User: Which surface does this minibinder cover on its target, a winged helix-turn-helix transcriptional regulator from Gammaproteobacteria?

Target: MTLIDPAIEGVDGNSPNEMSTQLLTRTLIHAFYWMDDGLQHYMQDQAGFSLPRAQSMMMICIGDGICRQSDVAKYLRITKQAVRQSVKELEAKGLVVIDPDPEDGRQKVLRFTDKGEEMRQVARFGLERLEQLLEQRIGQKNMRDLQRTLDMDWGSAPNAVDLRRGDNL

Starting binder: SEEEERRKQFREVLKLVRKLIRYYRKRIAGAKDAKEREKIRKKLNDKKDAMNKEYQKLEGDDLPGLIEFMKKLMKS

Computed backbone of the complex, before any changes:
């Protein structure tokens, strides 16, 4: 299902049926881009700057408590080198620091600076405004149902055995 | 202009956010044990939640009202 822009309402109601058969993965990607684009516009308008998507995803990881660079790489499914590059860029912007892990001084963890925490709060303002706007556009019931479905336990990512169908002849 | 005044008001909001964060992070760093640390962290999160709820109630528009709310929130 493709996100509906109100400006394209004029498309023939019988013709858009082909749009309603799009794979869920494509629809989720478009929904993410809608949210990310909206957040970038908000951040630029309110705070006078925005973060590239790779850096935004890094900030989300750290905010969720995924603070070791190797764990970030696993979570985001990117290389350790890509993580180090994004961390370097965030450090240069004064948003994060690398500190010894207080529980294991040999390990390093990513932490937010005060500026990084401030930026997270601005991002939260923006994301919640976007959700309120989306609710206004699609209605409270649809918004609630969407959030409920996304919050359900989808289980572990399927492996090849999970996906295989066959008659065990 | 109205846009310039609005940006000035939002910078005031950001100053209050920074003040809230700095205050609570200092208290967390000074906590005597993990239980007190988590109790203080919950207070910070509750205030962040209240601030966000008020911002959305004001539809991101009445920044003077949000500033007044945040000043009161920081005194409690």
């Amino acid at each position: 299902m493709t996100l509906i822009d109100p400006a394209i309402e004029g498309v023939d109601g019988n013709s858009p049926n082909e749009m309603s058969t799009q794979l869920l993965t494509r629809t989720l990607i478009h929904a993410f881009y809608w949210m990310d684009d909206g957040l970038q516009h908000y951040m630029q308008d309110q705070a006078g700057f925005s973060l590239p998507r790779a850096q935004s995803m890094m900030m989300i990881c750290i905010g969720d408590g995924i603070c070791r660079q190797s764990d970030v790489a696993k979570y985001l499914r990117i290389t350790k080198q890509a993580v180090r590059q994004s961390v370097k860029e965030l450090e240069a912007k004064g948003l994060v620091v690398i500190d010894p892990d207080p529980e294991d001084g040999r390990q390093k963890v990513l932490r937010f600076t005060d500026k990084g925490e401030e930026m997270r709060q601005v991002a939260r303002f923006g994301l919640e405004r976007l959700e309120q706007l989306l609710e206004q556009r699609i209605g409270q019931k649809n918004m609630r149902d969407l959030q409920r479905t996304l919050d359900m336990d989808w289980g572990s990512a399927p492996n090849a055995v999970d996906l295989r169908r066959g008659d065990n002849l | 202009s109205e846009e310039e005044e609005r940006r000035k008001q939002f910078r005031e909001v950001l100053k209050l956010v920074r003040k809230l964060i700095r205050y609570y992070r200092k208290r967390i760093a000074g906590a005597k044990d993990a239980k007190e640390r988590e109790k203080i962290r919950k207070k910070l999160n509750d205030k962040k939640d209240a601030m966000n709820k008020e911002y959305q109630k004001l539809e991101g528009d009445d920044l003077p009202g949000l500033i007044e709310f945040m000043k009161k929130l920081m005194k409690s």

Reply: Two binder helices lie across a mostly helical patch, where the target's Val122 and Phe125 sit among charged residues, including Asp114, Glu117, Glu118, Arg120 and Arg124. Every structure and binding outcome here is computed rather than measured.

User: Val17, in the binder's first helix, rests against target Glu118 and Gln121. Does Val17→Leu reduce predicted affinity?

Reply: No, predicted affinity increases, making this the working design. Leucine keeps both partners and may fill the space better, although binder Met51 and Asn52 lose contacts.

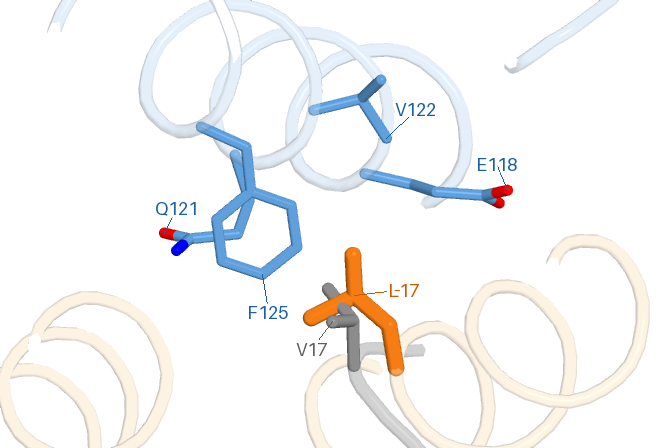
Val17→Leu, old side chain gray and new orange, with target Glu118, Gln121, Val122 and Phe125 in blue. Here and below, any dashes link polar atoms that lie close in one sampled model; a bond that most other predictions lack is treated as absent in the text.

User: Binder Arg25 forms salt bridges with target Asp114 and Glu117, Asp49 pairs with target Arg124, and loop residue Glu59's backbone hydrogen-bonds to target Arg129. Verdict on Arg25→Lys, Asp49→Thr and Glu59→Val?

Reply: Strongly detrimental in the prediction, with no reliable placement on the target. Disrupted charge pairing may contribute.

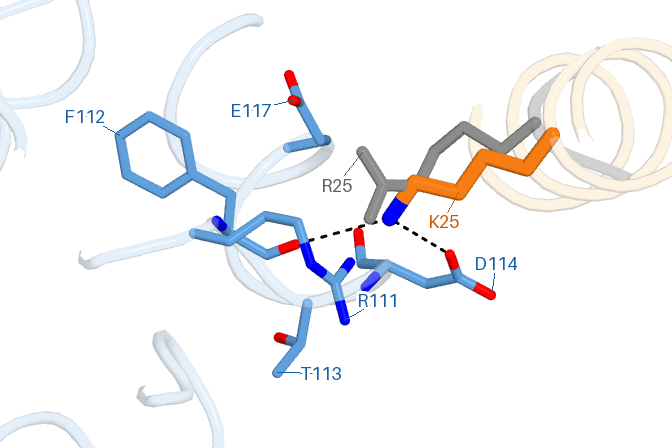
Arg25→Lys beside target Phe112, Asp114 and Glu117.

User: On the first helix, Phe10 touches target Gln46 and Val122, and Leu14 touches target Glu118. Do Phe10→Tyr, Leu14→Tyr and Arg25→Gln improve on the working design?

Reply: No, predicted binding declines sharply. The candidate's position is uncertain, and no substitution can be singled out.

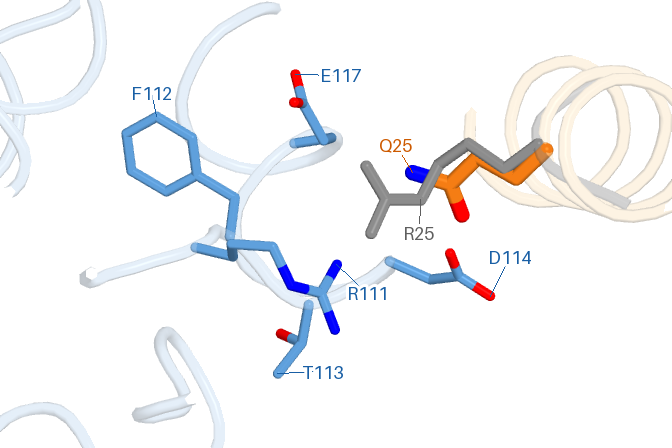
Arg25→Gln, overlaid on the working design's pose, near target Asp114 and Glu117.

User: Does Leu14→Phe alone, at that contact with target Glu118, reduce affinity?

Reply: Yes, predicted affinity drops steeply, and no dependable complex emerges. The ring may fit poorly where leucine sits.

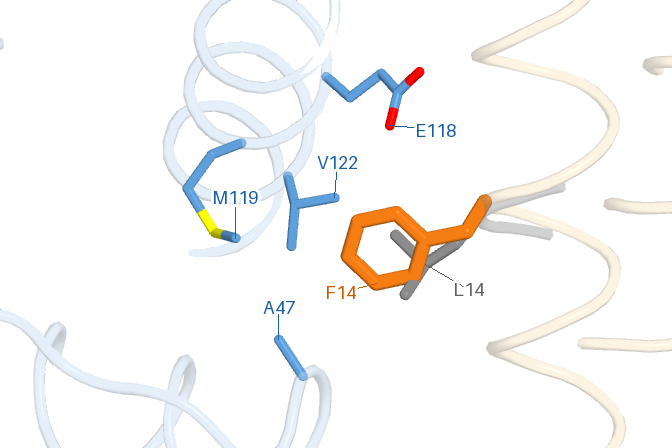
Leu14→Phe near target Glu118, Met119 and Val122.

User: Verdict on Glu59→Met, where the binder's backbone bonds to target Arg129?

Reply: Detrimental, as modelled. The bond survives, but binder Tyr55 and Gln56 stop packing against that arginine. Glutamate's charge may help hold it nearby.

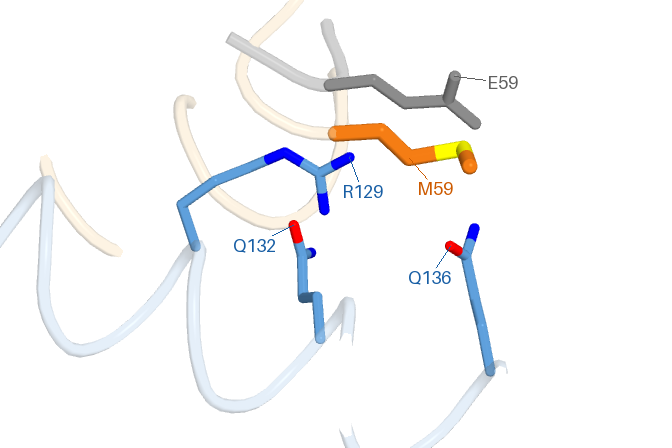
Glu59→Met near target Arg129 and Gln132.

User: Tyr55, on the second helix, hydrogen-bonds to target Tyr42 and lies against it, Phe125 and Arg129. Does Tyr55→Val improve binding?

Reply: No, computed binding is far weaker. Valine keeps only target Phe125, probably lacking the reach for the others, and binder Asp49 loses its salt bridge.

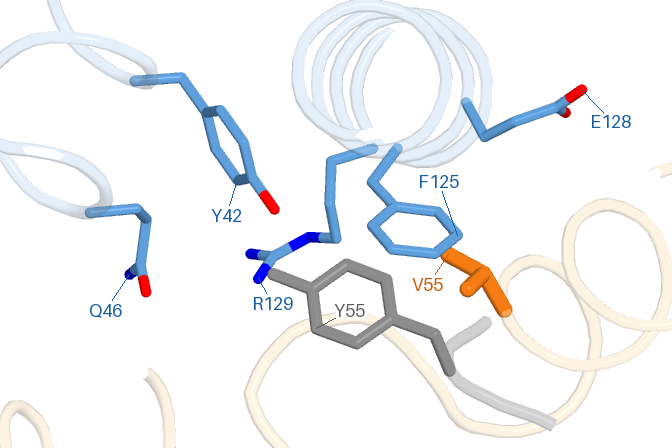
Tyr55→Val with target Tyr42, Phe125 and Arg129.

User: Arg6, early in the first helix, grazes target Gln46. Does Arg6→Leu, with Leu14→Tyr and Tyr55→Phe, reduce affinity?

Reply: Yes, expected affinity falls greatly, with no trustworthy pose. Phenylalanine lacks tyrosine's hydrogen-bonding hydroxyl, but this candidate cannot isolate that effect.

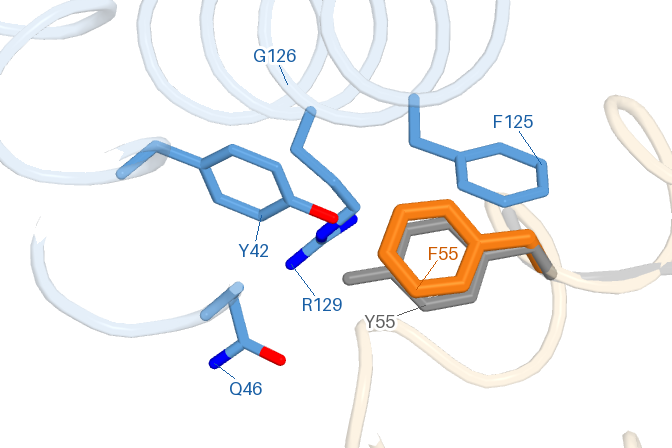
Tyr55→Phe, overlaid on the working design's pose, near target Tyr42 and Phe125.

User: Verdict on Arg25→Lys, Tyr55→Gly and Glu59→Asp together?

Reply: Predicted to be very detrimental, leaving the docking unresolved. Glycine removes the aromatic side chain and may also loosen the helix, though the other substitutions could matter too.

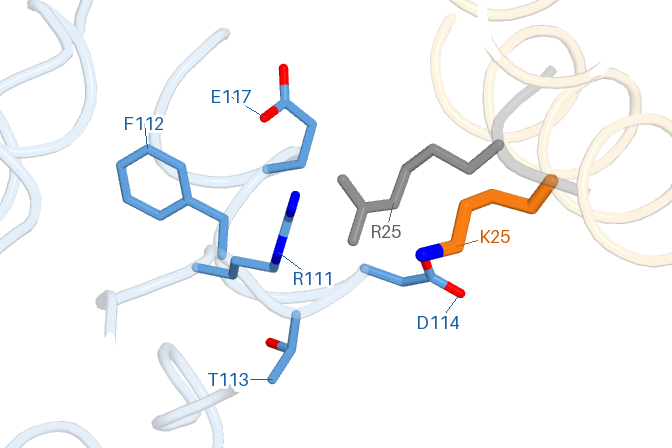
Arg25→Lys near target Thr113, Asp114 and Glu117.

User: Arg22, on the first helix, just brushes target Asp114. Does Arg22→His, with Asp49→Ala and Glu59→Tyr, improve binding?

Reply: No, modelled binding declines heavily, and contacts cannot be assigned. Removing two acids near target Arg124 and Arg129 is one possible cause.

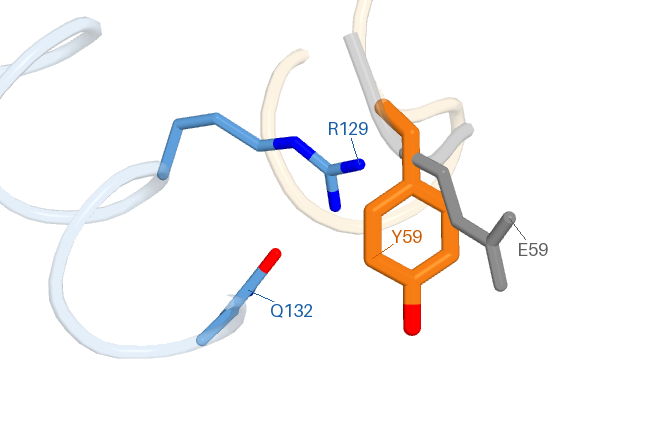
Glu59→Tyr near target Arg129 and Gln132.

User: Does Arg6→Lys alone, beside target Gln46, reduce affinity?

Reply: Yes, predicted affinity decreases greatly, and the binder finds no convincing position. Arginine's faint contact does not explain this.

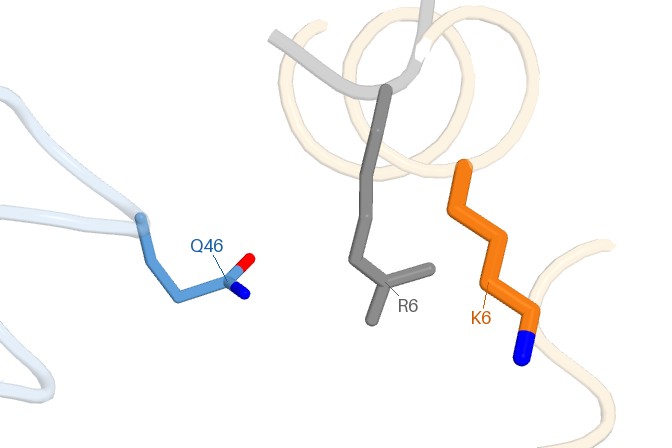
Arg6→Lys beside target Gln46.

User: Lys48, on the second helix, pairs with target Glu117, touches Gln121 and sits near Arg120. The binder's loop residue Gly60 skims target Arg129. Verdict on Arg25→Lys, Lys48→Val and Gly60→Trp?

Reply: Highly detrimental, as computed. Lys25 keeps the bridge to target Asp114, but lacks arginine's hydrogen bond to the target's Phe112 backbone and lies near its positive Arg111. Val48 retains only target Gln121, and Trp60 adds little. Losing both bridges to target Glu117 may contribute.

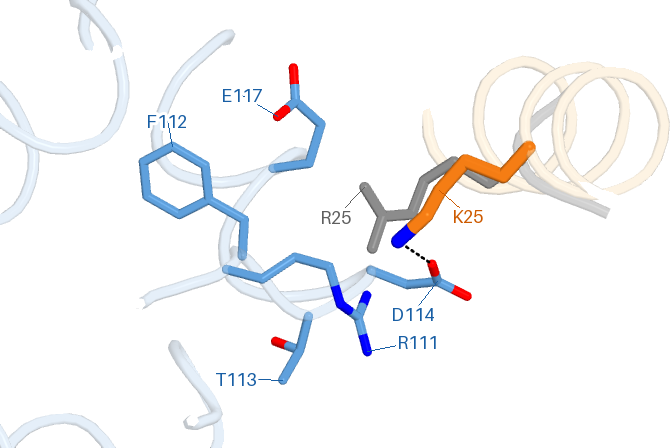
Arg25→Lys with target Arg111, Phe112 and Asp114.

User: Does Leu14→Asn, next to target Glu118, improve on the working design?

Reply: No, predicted binding is much poorer, without a credible pose. Since phenylalanine also fares badly, both leucine's shape and its hydrophobicity probably matter.

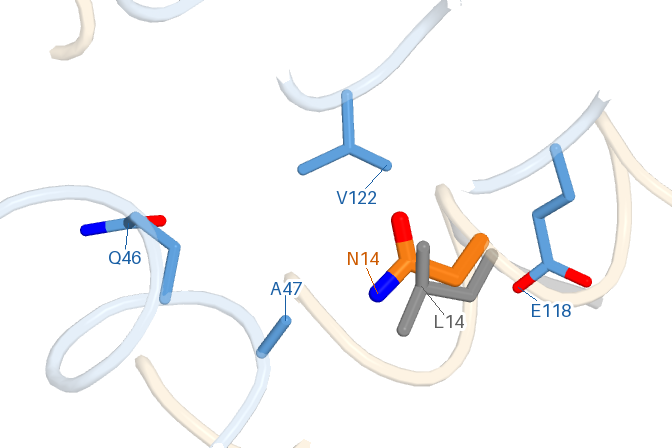
Leu14→Asn, overlaid on the working design's pose, near target Glu118 and Val122.

User: Asn45, on the second helix, has no consistent target partner. Does Asn45→Asp, with Arg22→Lys and Lys48→Ala, reduce affinity?

Reply: No, modelled affinity increases, and all three join the working design. Lys22, Asp45 and Ala48 lightly touch target Asp114, Arg120 and Gln121, respectively. Binder Phe10 gains target Phe125, while some contacts disappear, including Arg25's bridge to target Glu117. Less repulsion near target Arg120 is plausible, but credit cannot be divided.

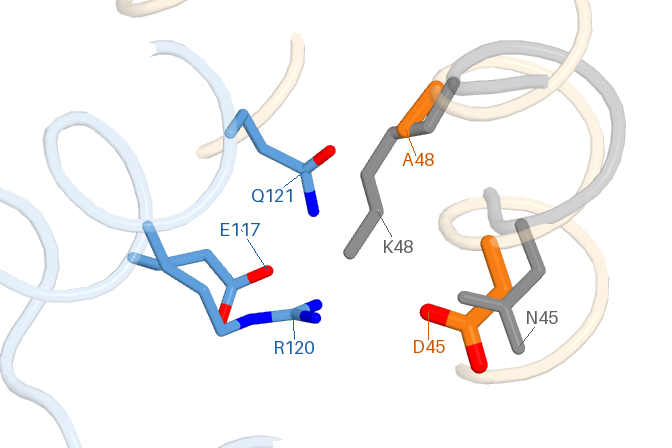
Lys48→Ala and Asn45→Asp near target Glu117, Arg120 and Gln121.

User: Leu16, on the first helix, makes no lasting target contact. Verdict on Leu16→Phe?

Reply: Strongly beneficial in the prediction, so it is carried forward. Phe16 also stays off the target, yet binder Leu17, Arg25 and Arg37 gain packing against target Phe125, Thr113 and Pro102, respectively. Binder Tyr55 lets go of target Tyr42, Phe125 and Arg129. The ring may act indirectly, shifting how the helices sit.

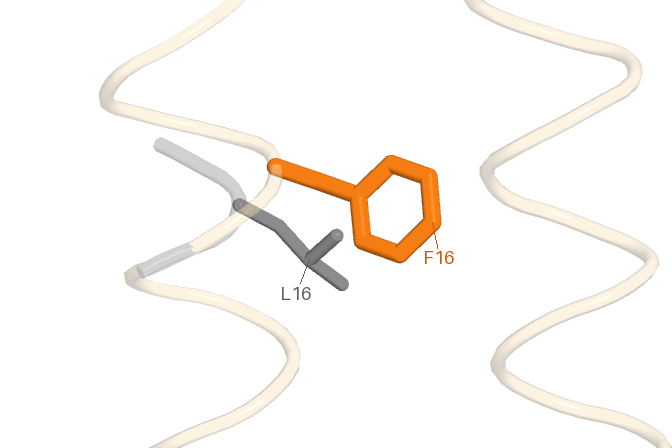
Leu16→Phe, with no target residue close enough to draw.

User: Binder Arg18 pairs with target Glu118, Ala48 now meets target Gln121 and Phe125, and Asn52 touches that same ring. Do Arg18→Phe, Ala48→Tyr and Asn52→Gln improve binding?

Reply: No, expected binding falls sharply, with no settled arrangement. A lost salt bridge or crowding at position 48 could be responsible.

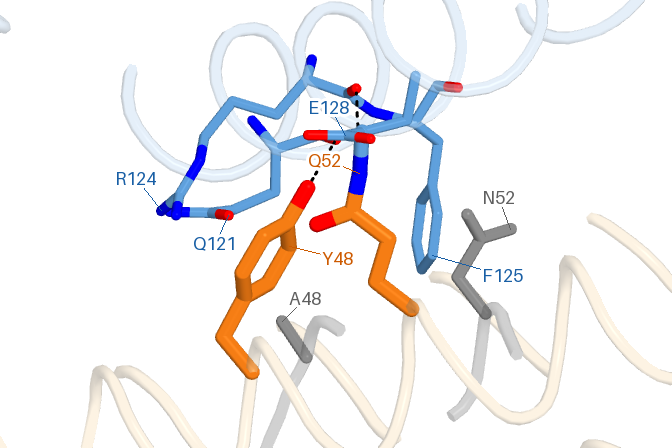
Ala48→Tyr and Asn52→Gln near target Gln121, Arg124 and Phe125.

User: Arg41, on the second helix, sits near the similarly charged target Arg120. Does Arg41→Tyr reduce affinity?

Reply: Yes, computed affinity decreases greatly. Tyrosine hydrogen-bonds to target Glu117 and Arg120, and binder Tyr55 regains contacts. However, binder Arg37 loses target Pro102 and Glu103, and Leu17 loses target Phe125, which may outweigh those gains.

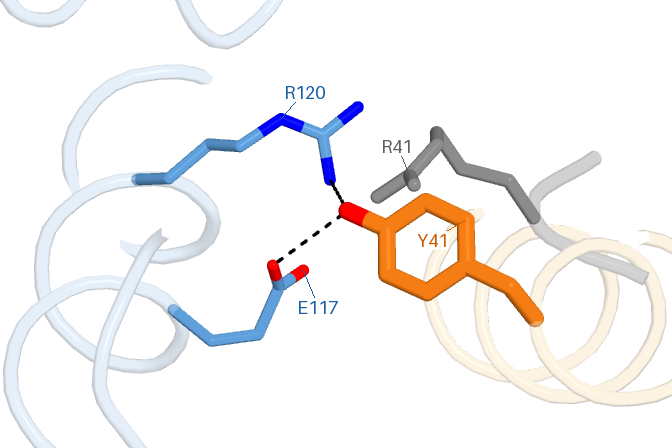
Arg41→Tyr with target Glu117 and Arg120.

User: Binder Arg25 now contacts target Phe112, Thr113, Asp114 and Glu117, while Ala34, on the second helix, grazes target Glu103. Verdict on Arg25→His, Ala34→Glu and Asn52→Phe?

Reply: About neutral, as predicted, so the working design stands. His25 hydrogen-bonds to target Asp114, Glu34's backbone bonds to target Glu103, and Phe52 covers target Gln121, Val122 and Phe125. Binder Leu17 and Ala48 lose that ring, so gains and losses may cancel.

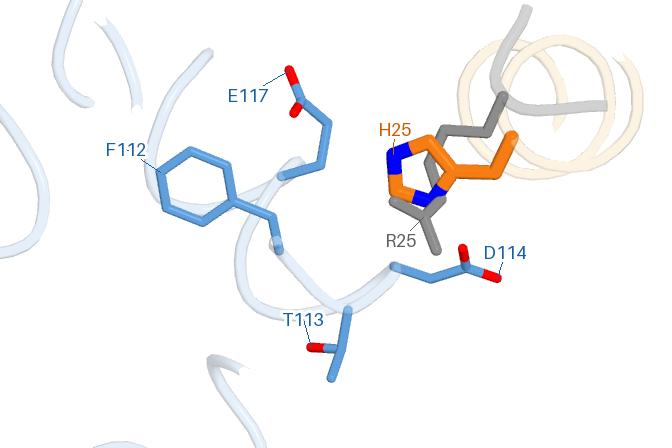
Arg25→His near target Asp114 and Glu117.

User: Which design is best overall?

Reply: The one carrying Leu16→Phe, Val17→Leu, Arg22→Lys, Asn45→Asp and Lys48→Ala. Its interface is confidently modelled, and its predicted binding is far better than at the start.

Final binder: SEEEERRKQFREVLKFLRKLIKYYRKRIAGAKDAKEREKIRKKLDDKADAMNKEYQKLEGDDLPGLIEFMKKLMKS

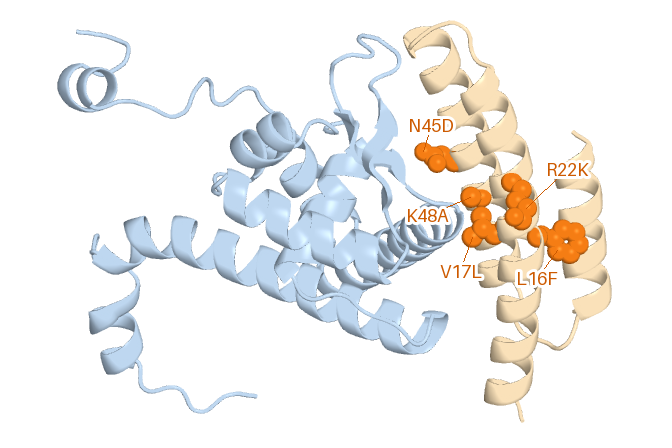
The final complex, target pale blue and binder pale orange, with substituted side chains as orange spheres.

User: What does this target want from a binder?

Reply: The predictions favor nonpolar packing around target Phe125, supplied by binder Phe10, Leu17 and a small Ala48, with Ile21 further along the patch. They also favor leucine at binder position 14 and phenylalanine at 16, away from the interface.

Around that center, they favor complementary charges. Binder Arg7, Arg18 and Arg37 pair with target Asp45, Glu118 and Glu103, respectively, and binder Lys22 and Arg25 share target Asp114. Binder Asp45 and Asp49 meet target Arg120 and Arg124.

On the designs where each is tested alone, the predictions disfavor Arg6→Lys, Leu14→Phe, Leu14→Asn, Arg41→Tyr, Tyr55→Val and Glu59→Met. A conservative swap or an extra hydrogen bond needs judging by what happens across the whole interface.